The target is the tRNA threonylcarbamoyladenosine biosynthesis protein TsaE from a Paracoccaceae bacterium.

Target sequence: MTPLVSESESHTQEIAIKLLPYLEAGMVLLLNGPIGAGKSVFARAIISSLLAKSDREEDIPSPTFTLVQSYETEEFEIWHVDLYRIESELEIIELGLEEAFETSLCIIEWGEKLGRFTPDNHIEISFEPMTSFKSGRRLTFTTKDSKYAHRIARALE

Starting minibinder: MSRRIRFLVRQIATKLYEGDEDDRDELRAELAELAAEVEAADFTDEERRIFLDGLRRTAAAVEAGRYEEGFELFRRHLKEFRAARRR

Backbone model:
Amino acid sequence: MTPLVSESESHTQEIAIKLLPYLEAGMVLLLNGPIGAGKSVFARAIISSLLAKSDREEDIPSPTFTLVQSYETEEFEIWHVDLYRIESELEIIELGLEEAFETSLCIIEWGEKLGRFTPDNHIEISFEPMTSFKSGRRLTFTTKDSKYAHRIARALE
Amino acid sequence: MSRRIRFLVRQIATKLYEGDEDDRDELRAELAELAAEVEAADFTDEERRIFLDGLRRTAAAVEAGRYEEGFELFRRHLKEFRAARRR
């Protein structure tokens, strides 16, 4: 899909918030890109906004060391996953991630680490730093699902 | 799915992935227990059939010492089971 330019951290948050009406259980968002590319900013914006819709306020600590942080809303559970530190596929099995893909909204940082566990149907969001904007990021949305592609296009128009 | 079924699924998947021959007896027992839990669970006939068929094929692979094959069979049938539940 055509890349989208985010000019700042707050612009990245705004892009994330535009997706909210279209997010549901069973969706898997794979956030790919280097350290500091805005993946966590994007993830936290989604999680905090969905919690706010359920009249909840929670600290949203990074799952880099815990691998998973889960949050309950009135509609579904959210799994915030960071695979940066995983050492083997055994950890993916032990976390129960494949079940979560079917039952929860999953937001996964470093999703390329999933390998053969990557769900067939997902939305990949690639974050690329830009040299033309100091805080700028190029975001590319990729999905094989035409319904997801339509939702993203509508959210971001 | 019940907490007991989820626990057994993770235990079995872990042992199949590791492929340790010393785990064979325990793996056999866990597969049998999971089959009993699936029989008793409030699933549709189609859901139960998919799950149990996968367990039978997985058990056969374990008895043949083919743990990698068993792992992939187990994962594939669980995926089919979850797809059936989503309908």
């Amino acid at each position: 899909m055509t890349p989208l330019v985010s000019e700042s951290e707050s612009h990245t948050q705004e892009i994330a918030i535009k997706l909210l009406p279209y997010l549901e259980a069973g969706m898997v968002l794979l956030l790919n890109g280097p350290i500091g590319a805005g993946k966590s900013v994007f993830a936290r914006a989604i999680i905090s906004s969905l919690l706010a819709k359920s009249d909840r306020e929670e600290d949203i600590p990074s799952p880099t060391f815990t691998l998973v942080q889960s949050y309950e809303t009135e509609e579904f559970e959210i799994w915030h996953v960071d695979l940066y530190r995983i050492e083997s596929e055994l950890e993916i099995i032990e976390l129960g991630l494949e079940e979560a893909f079917e039952t929860s909204l999953c937001i996964i940082e470093w999703g390329e680490k999933l390998g053969r566990f990557t769900p067939d149907n997902h939305i990949e969001i690639s974050f690329e730093p830009m040299t033309s904007f100091k805080s700028g990021r190029r975001l590319t949305f990729t999905t094989k699902d035409s319904k997801y592609a339509h939702r993203i296009a509508r959210a971001l128009e | 799915m019940s907490r007991r079924i989820r626990f057994l699924v993770r235990q079995i998947a872990t042992k199949l992935y590791e492929g340790d021959e010393d785990d064979r007896d325990e793996l056999r027992a866990e597969l049998a227990e999971l089959a009993a839990e699936v029989e008793a669970a409030d699933f549709t006939d189609e859901e139960r059939r998919i799950f149990l068929d996968g367990l039978r094929r997985t058990a056969a692979a374990v008895e043949a010492g083919r743990y990698e094959e068993g792992f992939e069979l187990f994962r594939r049938h669980l995926k089919e089971f979850r797809a059936a539940r989503r309908r």

All structures and binding outcomes here are computational predictions, not experimental measurements.

Problem: The starting design is the reference, the best so far. Binder Tyr17, in helix 1, rests against target Glu89, Leu90 and Ile93. What does p.Tyr17His do?

Solution: The design ranks lower, and its placement on the target becomes uncertain. The smaller, more polar ring probably covers the greasy leucine and isoleucine less well.

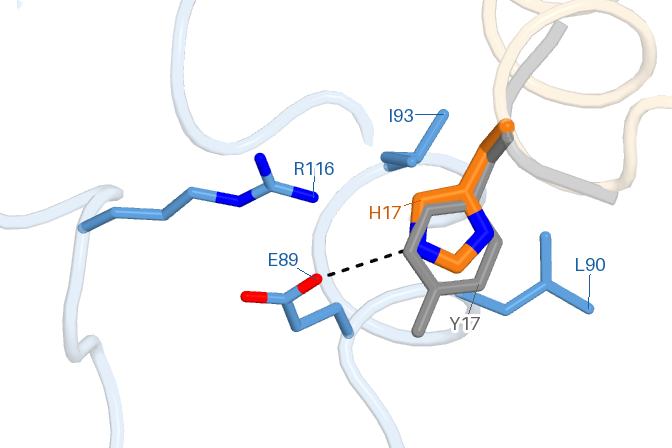
The change p.Tyr17His near target Glu89, Leu90, Ile93 and Arg116, with the old side chain gray, the new orange and the target blue. These views use one predicted model apiece and draw its polar contacts as dashes; the text follows the consensus of the predictions, so the two can differ.

Problem: One turn earlier, binder Thr14 touches target Leu90. How does p.Thr14Val fare?

Solution: The calculation favors it, and it becomes the reference. Valine keeps the contact and has a similar shape, with a methyl replacing the hydroxyl, which likely suits the nonpolar leucine.

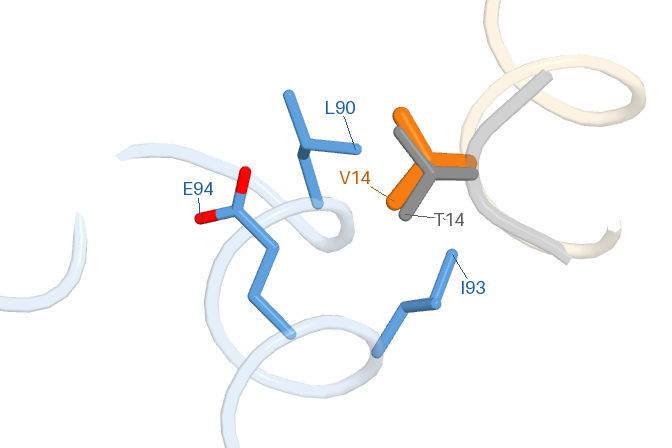
Shown is p.Thr14Val beside target Leu90, Ile93 and Glu94.

Problem: Binder Arg10, in helix 1, only grazes target Ile93, Glu94, Leu95, Gly96 and Glu99. What follows from p.Arg10Glu?

Solution: This design ranks far lower, with no dependable binding arrangement predicted. The change probably turns attraction to the nearby glutamates into repulsion, since charge matters even without close contact.

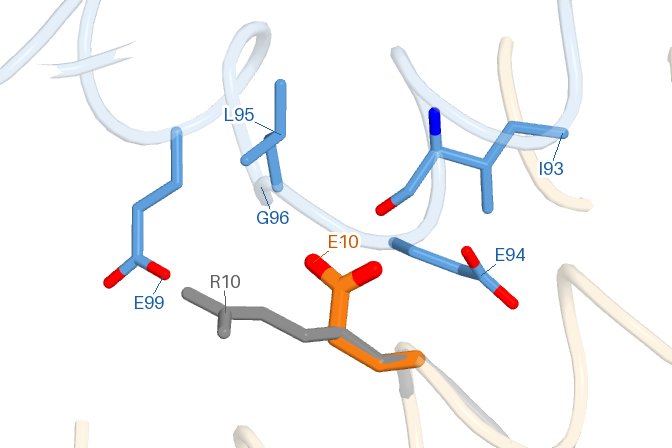
The p.Arg10Glu variant, overlaid on the reference pose, near target Ile93, Glu94 and Glu99.

Problem: Met1, at the binder's tip, brushes target Glu99. What about p.Met1Tyr?

Solution: The ranking is essentially unchanged, and methionine stays. Tyrosine makes the same glancing contact, suggesting that this end contributes little.

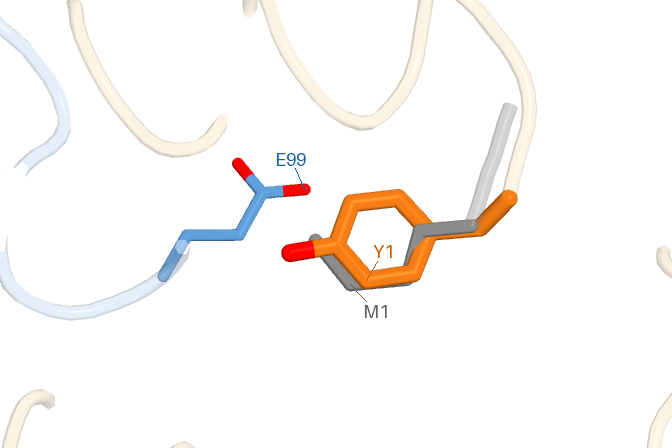
Here p.Met1Tyr appears with target Glu99.

Problem: Binder Phe71, in helix 4, lies against target Ile93, Arg116 and Phe117. How does p.Phe71Asp compare?

Solution: It is strongly disfavored by the calculation, and the complex cannot be modelled reliably. A short, charged side chain presumably cannot replace the ring's broad nonpolar surface, even with an arginine nearby.

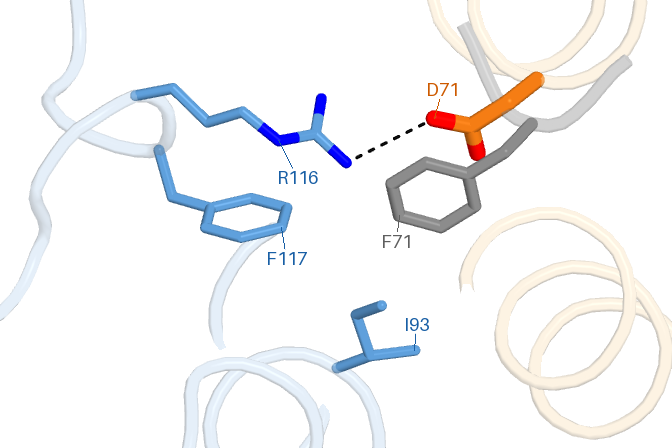
The change p.Phe71Asp faces target Ile93, Arg116 and Phe117.

Problem: Next door, binder Glu72 forms a salt bridge with target Arg116. What happens with p.Glu72Ser?

Solution: The design ranks about level, so the reference stands. Serine makes no lasting target contact. The bridge appears dispensable, perhaps because binder Glu68 also pairs with that arginine in the reference.

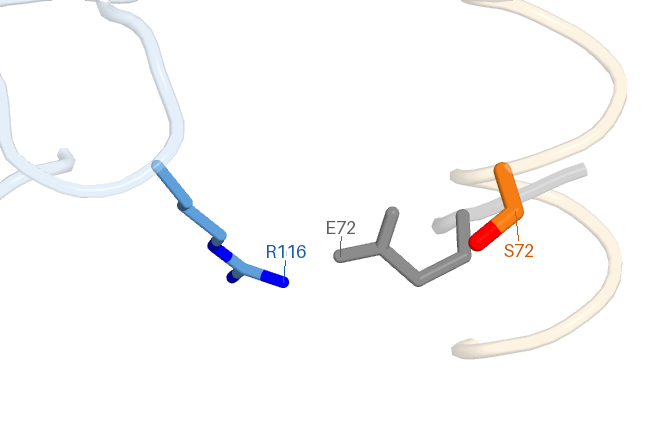
Shown is p.Glu72Ser with target Arg116.

Problem: Binder Glu18, in helix 1, just reaches target Leu90. Where does p.Glu18Ile rank?

Solution: It roughly ties with the reference and is not kept. Isoleucine finds no consistent partner on the target, so its nonpolar surface probably goes unused.

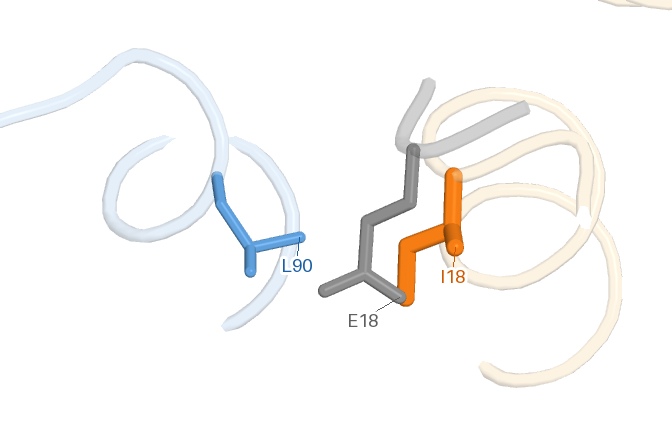
Here p.Glu18Ile appears with target Leu90.

Problem: Return to binder Phe71 and its partners, target Ile93, Arg116 and Phe117. What does p.Phe71Ile do?

Solution: The design ranks far lower, leaving the docking in doubt. Together with the aspartate result, this suggests that being nonpolar is not enough: the site seems to need the ring's reach and flat shape.

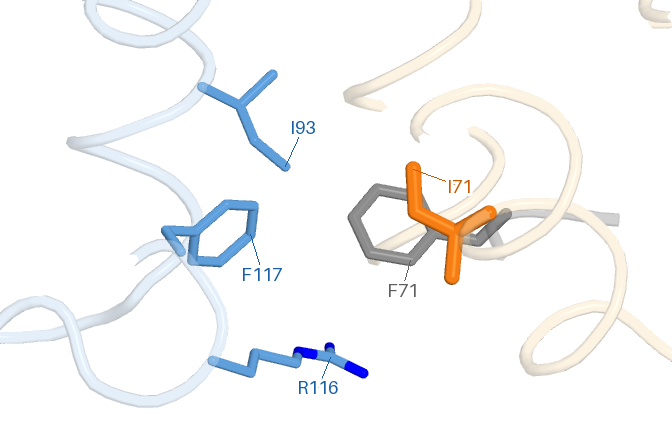
The change p.Phe71Ile faces target Ile93, Arg116 and Phe117.

Problem: In the current reference, binder Tyr17 hydrogen-bonds to target Glu89 while contacting it, Leu90 and Ile93. How does p.Tyr17Glu fare?

Solution: The calculation disfavors it heavily and yields no trustworthy complex. Glutamate lacks the ring and brings negative charge toward target Glu89, and both probably hurt.

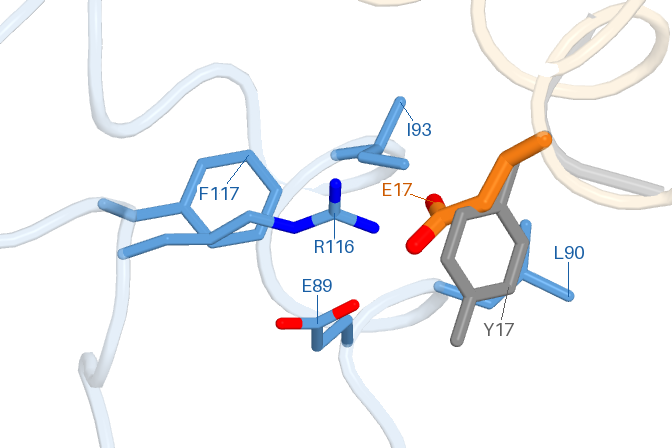
The p.Tyr17Glu variant, overlaid on the reference pose, near target Glu89, Leu90 and Ile93.

Problem: Binder Lys79, in helix 4, makes a salt bridge with target Asp120. What follows from p.Lys79Pro?

Solution: The design ranks much lower, and its position on the target is unresolved. Proline removes the charge, but it also lacks a backbone NH and may distort a helix that carries much of the interface.

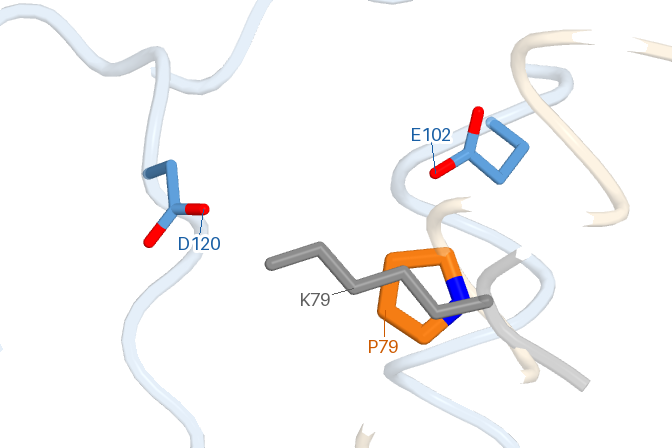
Shown is p.Lys79Pro with target Glu102 and Asp120.

Problem: Consider binder Tyr17 again, set against target Glu89, Leu90 and Ile93. What about p.Tyr17Lys?

Solution: It is sharply disfavored, with no well-defined complex predicted. Lysine could in principle pair with target Glu89, yet histidine, glutamate and lysine all fall short. The likely common cause is the loss of tyrosine's large ring over the nonpolar patch.

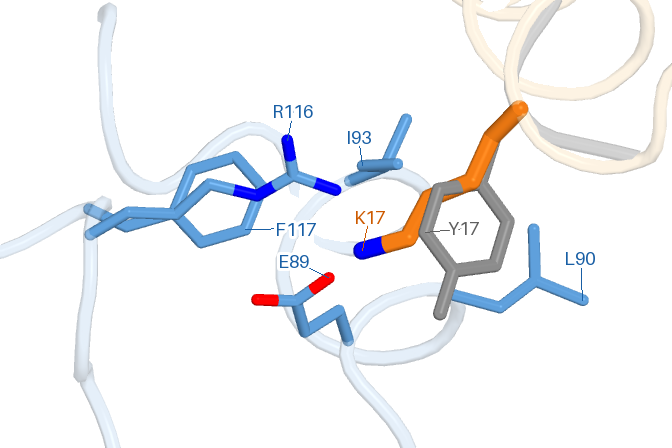
The p.Tyr17Lys variant, overlaid on the reference pose, near target Glu89, Leu90 and Ile93.

Problem: Binder Val14 sits against target Leu90. How does p.Val14Met compare?

Solution: The ranking hardly moves, and valine stays. Methionine touches target Leu90, Ile93 and Glu94, and binder Glu18 now settles against Leu90 too. The contacts do not explain why this wider reach brings no gain.

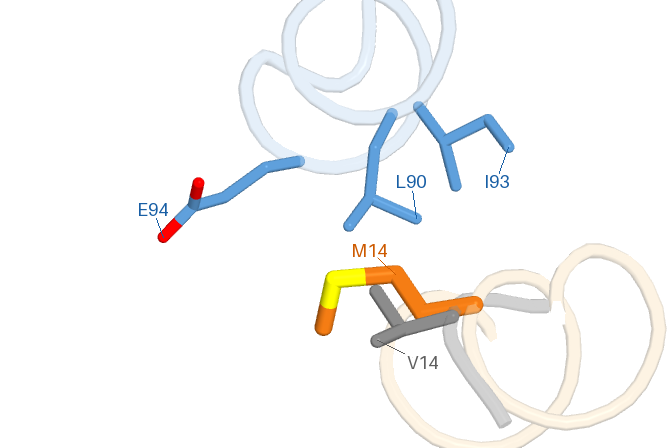
Here p.Val14Met appears with target Leu90, Ile93 and Glu94.

Problem: Binder Arg82, late in helix 4, leans on target Glu99 and Glu102. What happens with p.Arg82Trp?

Solution: The design ranks far higher and becomes the reference. Tryptophan keeps both contacts and adds target Thr103. Its broad, rigid ring plausibly covers the carbon portions of these side chains better than arginine does. The bridge from binder Lys79 to target Asp120 disappears, which suggests that the earlier proline result owes more to helix distortion than to losing this pair.

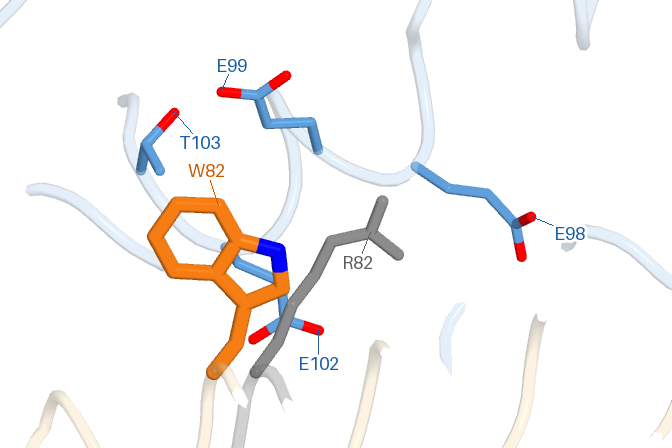
The change p.Arg82Trp faces target Glu98, Glu99, Glu102 and Thr103.

Problem: Binder Ala13, in helix 1, is in faint contact with target Ile93. Where does p.Ala13Lys rank?

Solution: It ranks higher and takes over as the reference. Lysine lies along target Ile93 and forms salt bridges with Glu98 and Glu99, so both its carbon chain and its charged tip probably help. Contacts around target Glu99 also shift: binder Val9 now touches it, Trp82 no longer does, and Arg6 loses both its packing and its salt bridge there.

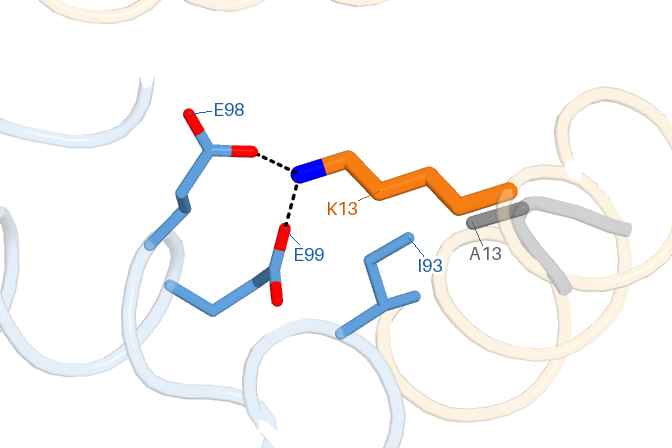
Shown is p.Ala13Lys with target Ile93, Glu98 and Glu99.

Problem: Binder Ala29, in helix 2, has no regular contact with the target. What does p.Ala29Arg do?

Solution: The calculation is about neutral, and alanine stays. Arginine finds no partner either, so its charge is probably too remote to matter.

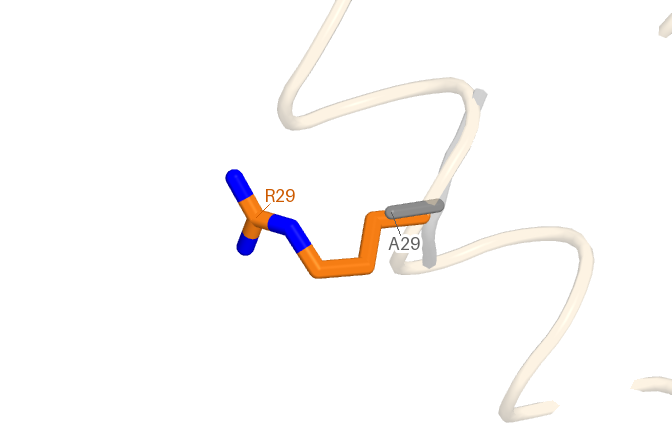
The change p.Ala29Arg is shown with no target residue near enough to draw.

The best design carries p.Thr14Val, p.Arg82Trp and p.Ala13Lys. It ranks far higher than the start, and its interface is predicted with confidence.

Final sequence: MSRRIRFLVRQIKVKLYEGDEDDRDELRAELAELAAEVEAADFTDEERRIFLDGLRRTAAAVEAGRYEEGFELFRRHLKEFWAARRR

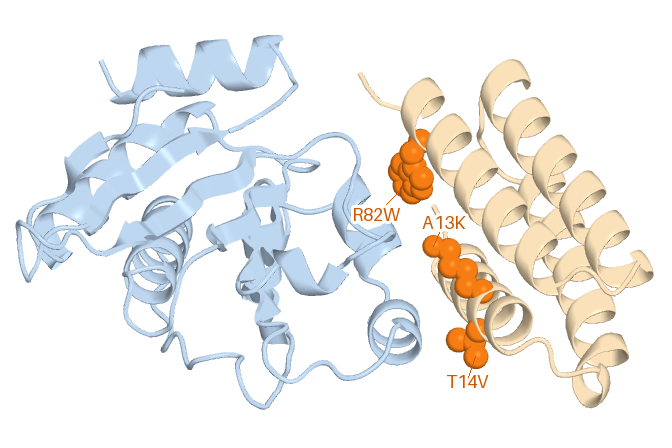
The final complex, with the target pale blue, the binder pale orange and the changed side chains as orange spheres.

The predictions favor a binder that uses helices 1 and 4 to cover a nonpolar patch and match the charges around it. Aromatic rings at binder Tyr17 and Phe71 meet target Leu90, Ile93 and Phe117, and Tyr17 also hydrogen-bonds to target Glu89. Binder position 14 suits a nonpolar side chain, valine or methionine, against target Leu90. Position 82 favors tryptophan against target Glu102 and Thr103.

Beside target Glu94, Glu98 and Glu99, the predictions favor long, positive side chains, namely binder Arg10 and Lys13. Binder Arg75 and Arg86 pair with target Glu98 and Glu102, respectively, and binder Glu68 with target Arg116, though these binder positions are untested.

The calculation disfavors smaller or charged replacements at binder positions 17 and 71, negative charge at 10, and proline at 79 within helix 4. The changes tried at positions 1, 18, 29 and 72 make little predicted difference.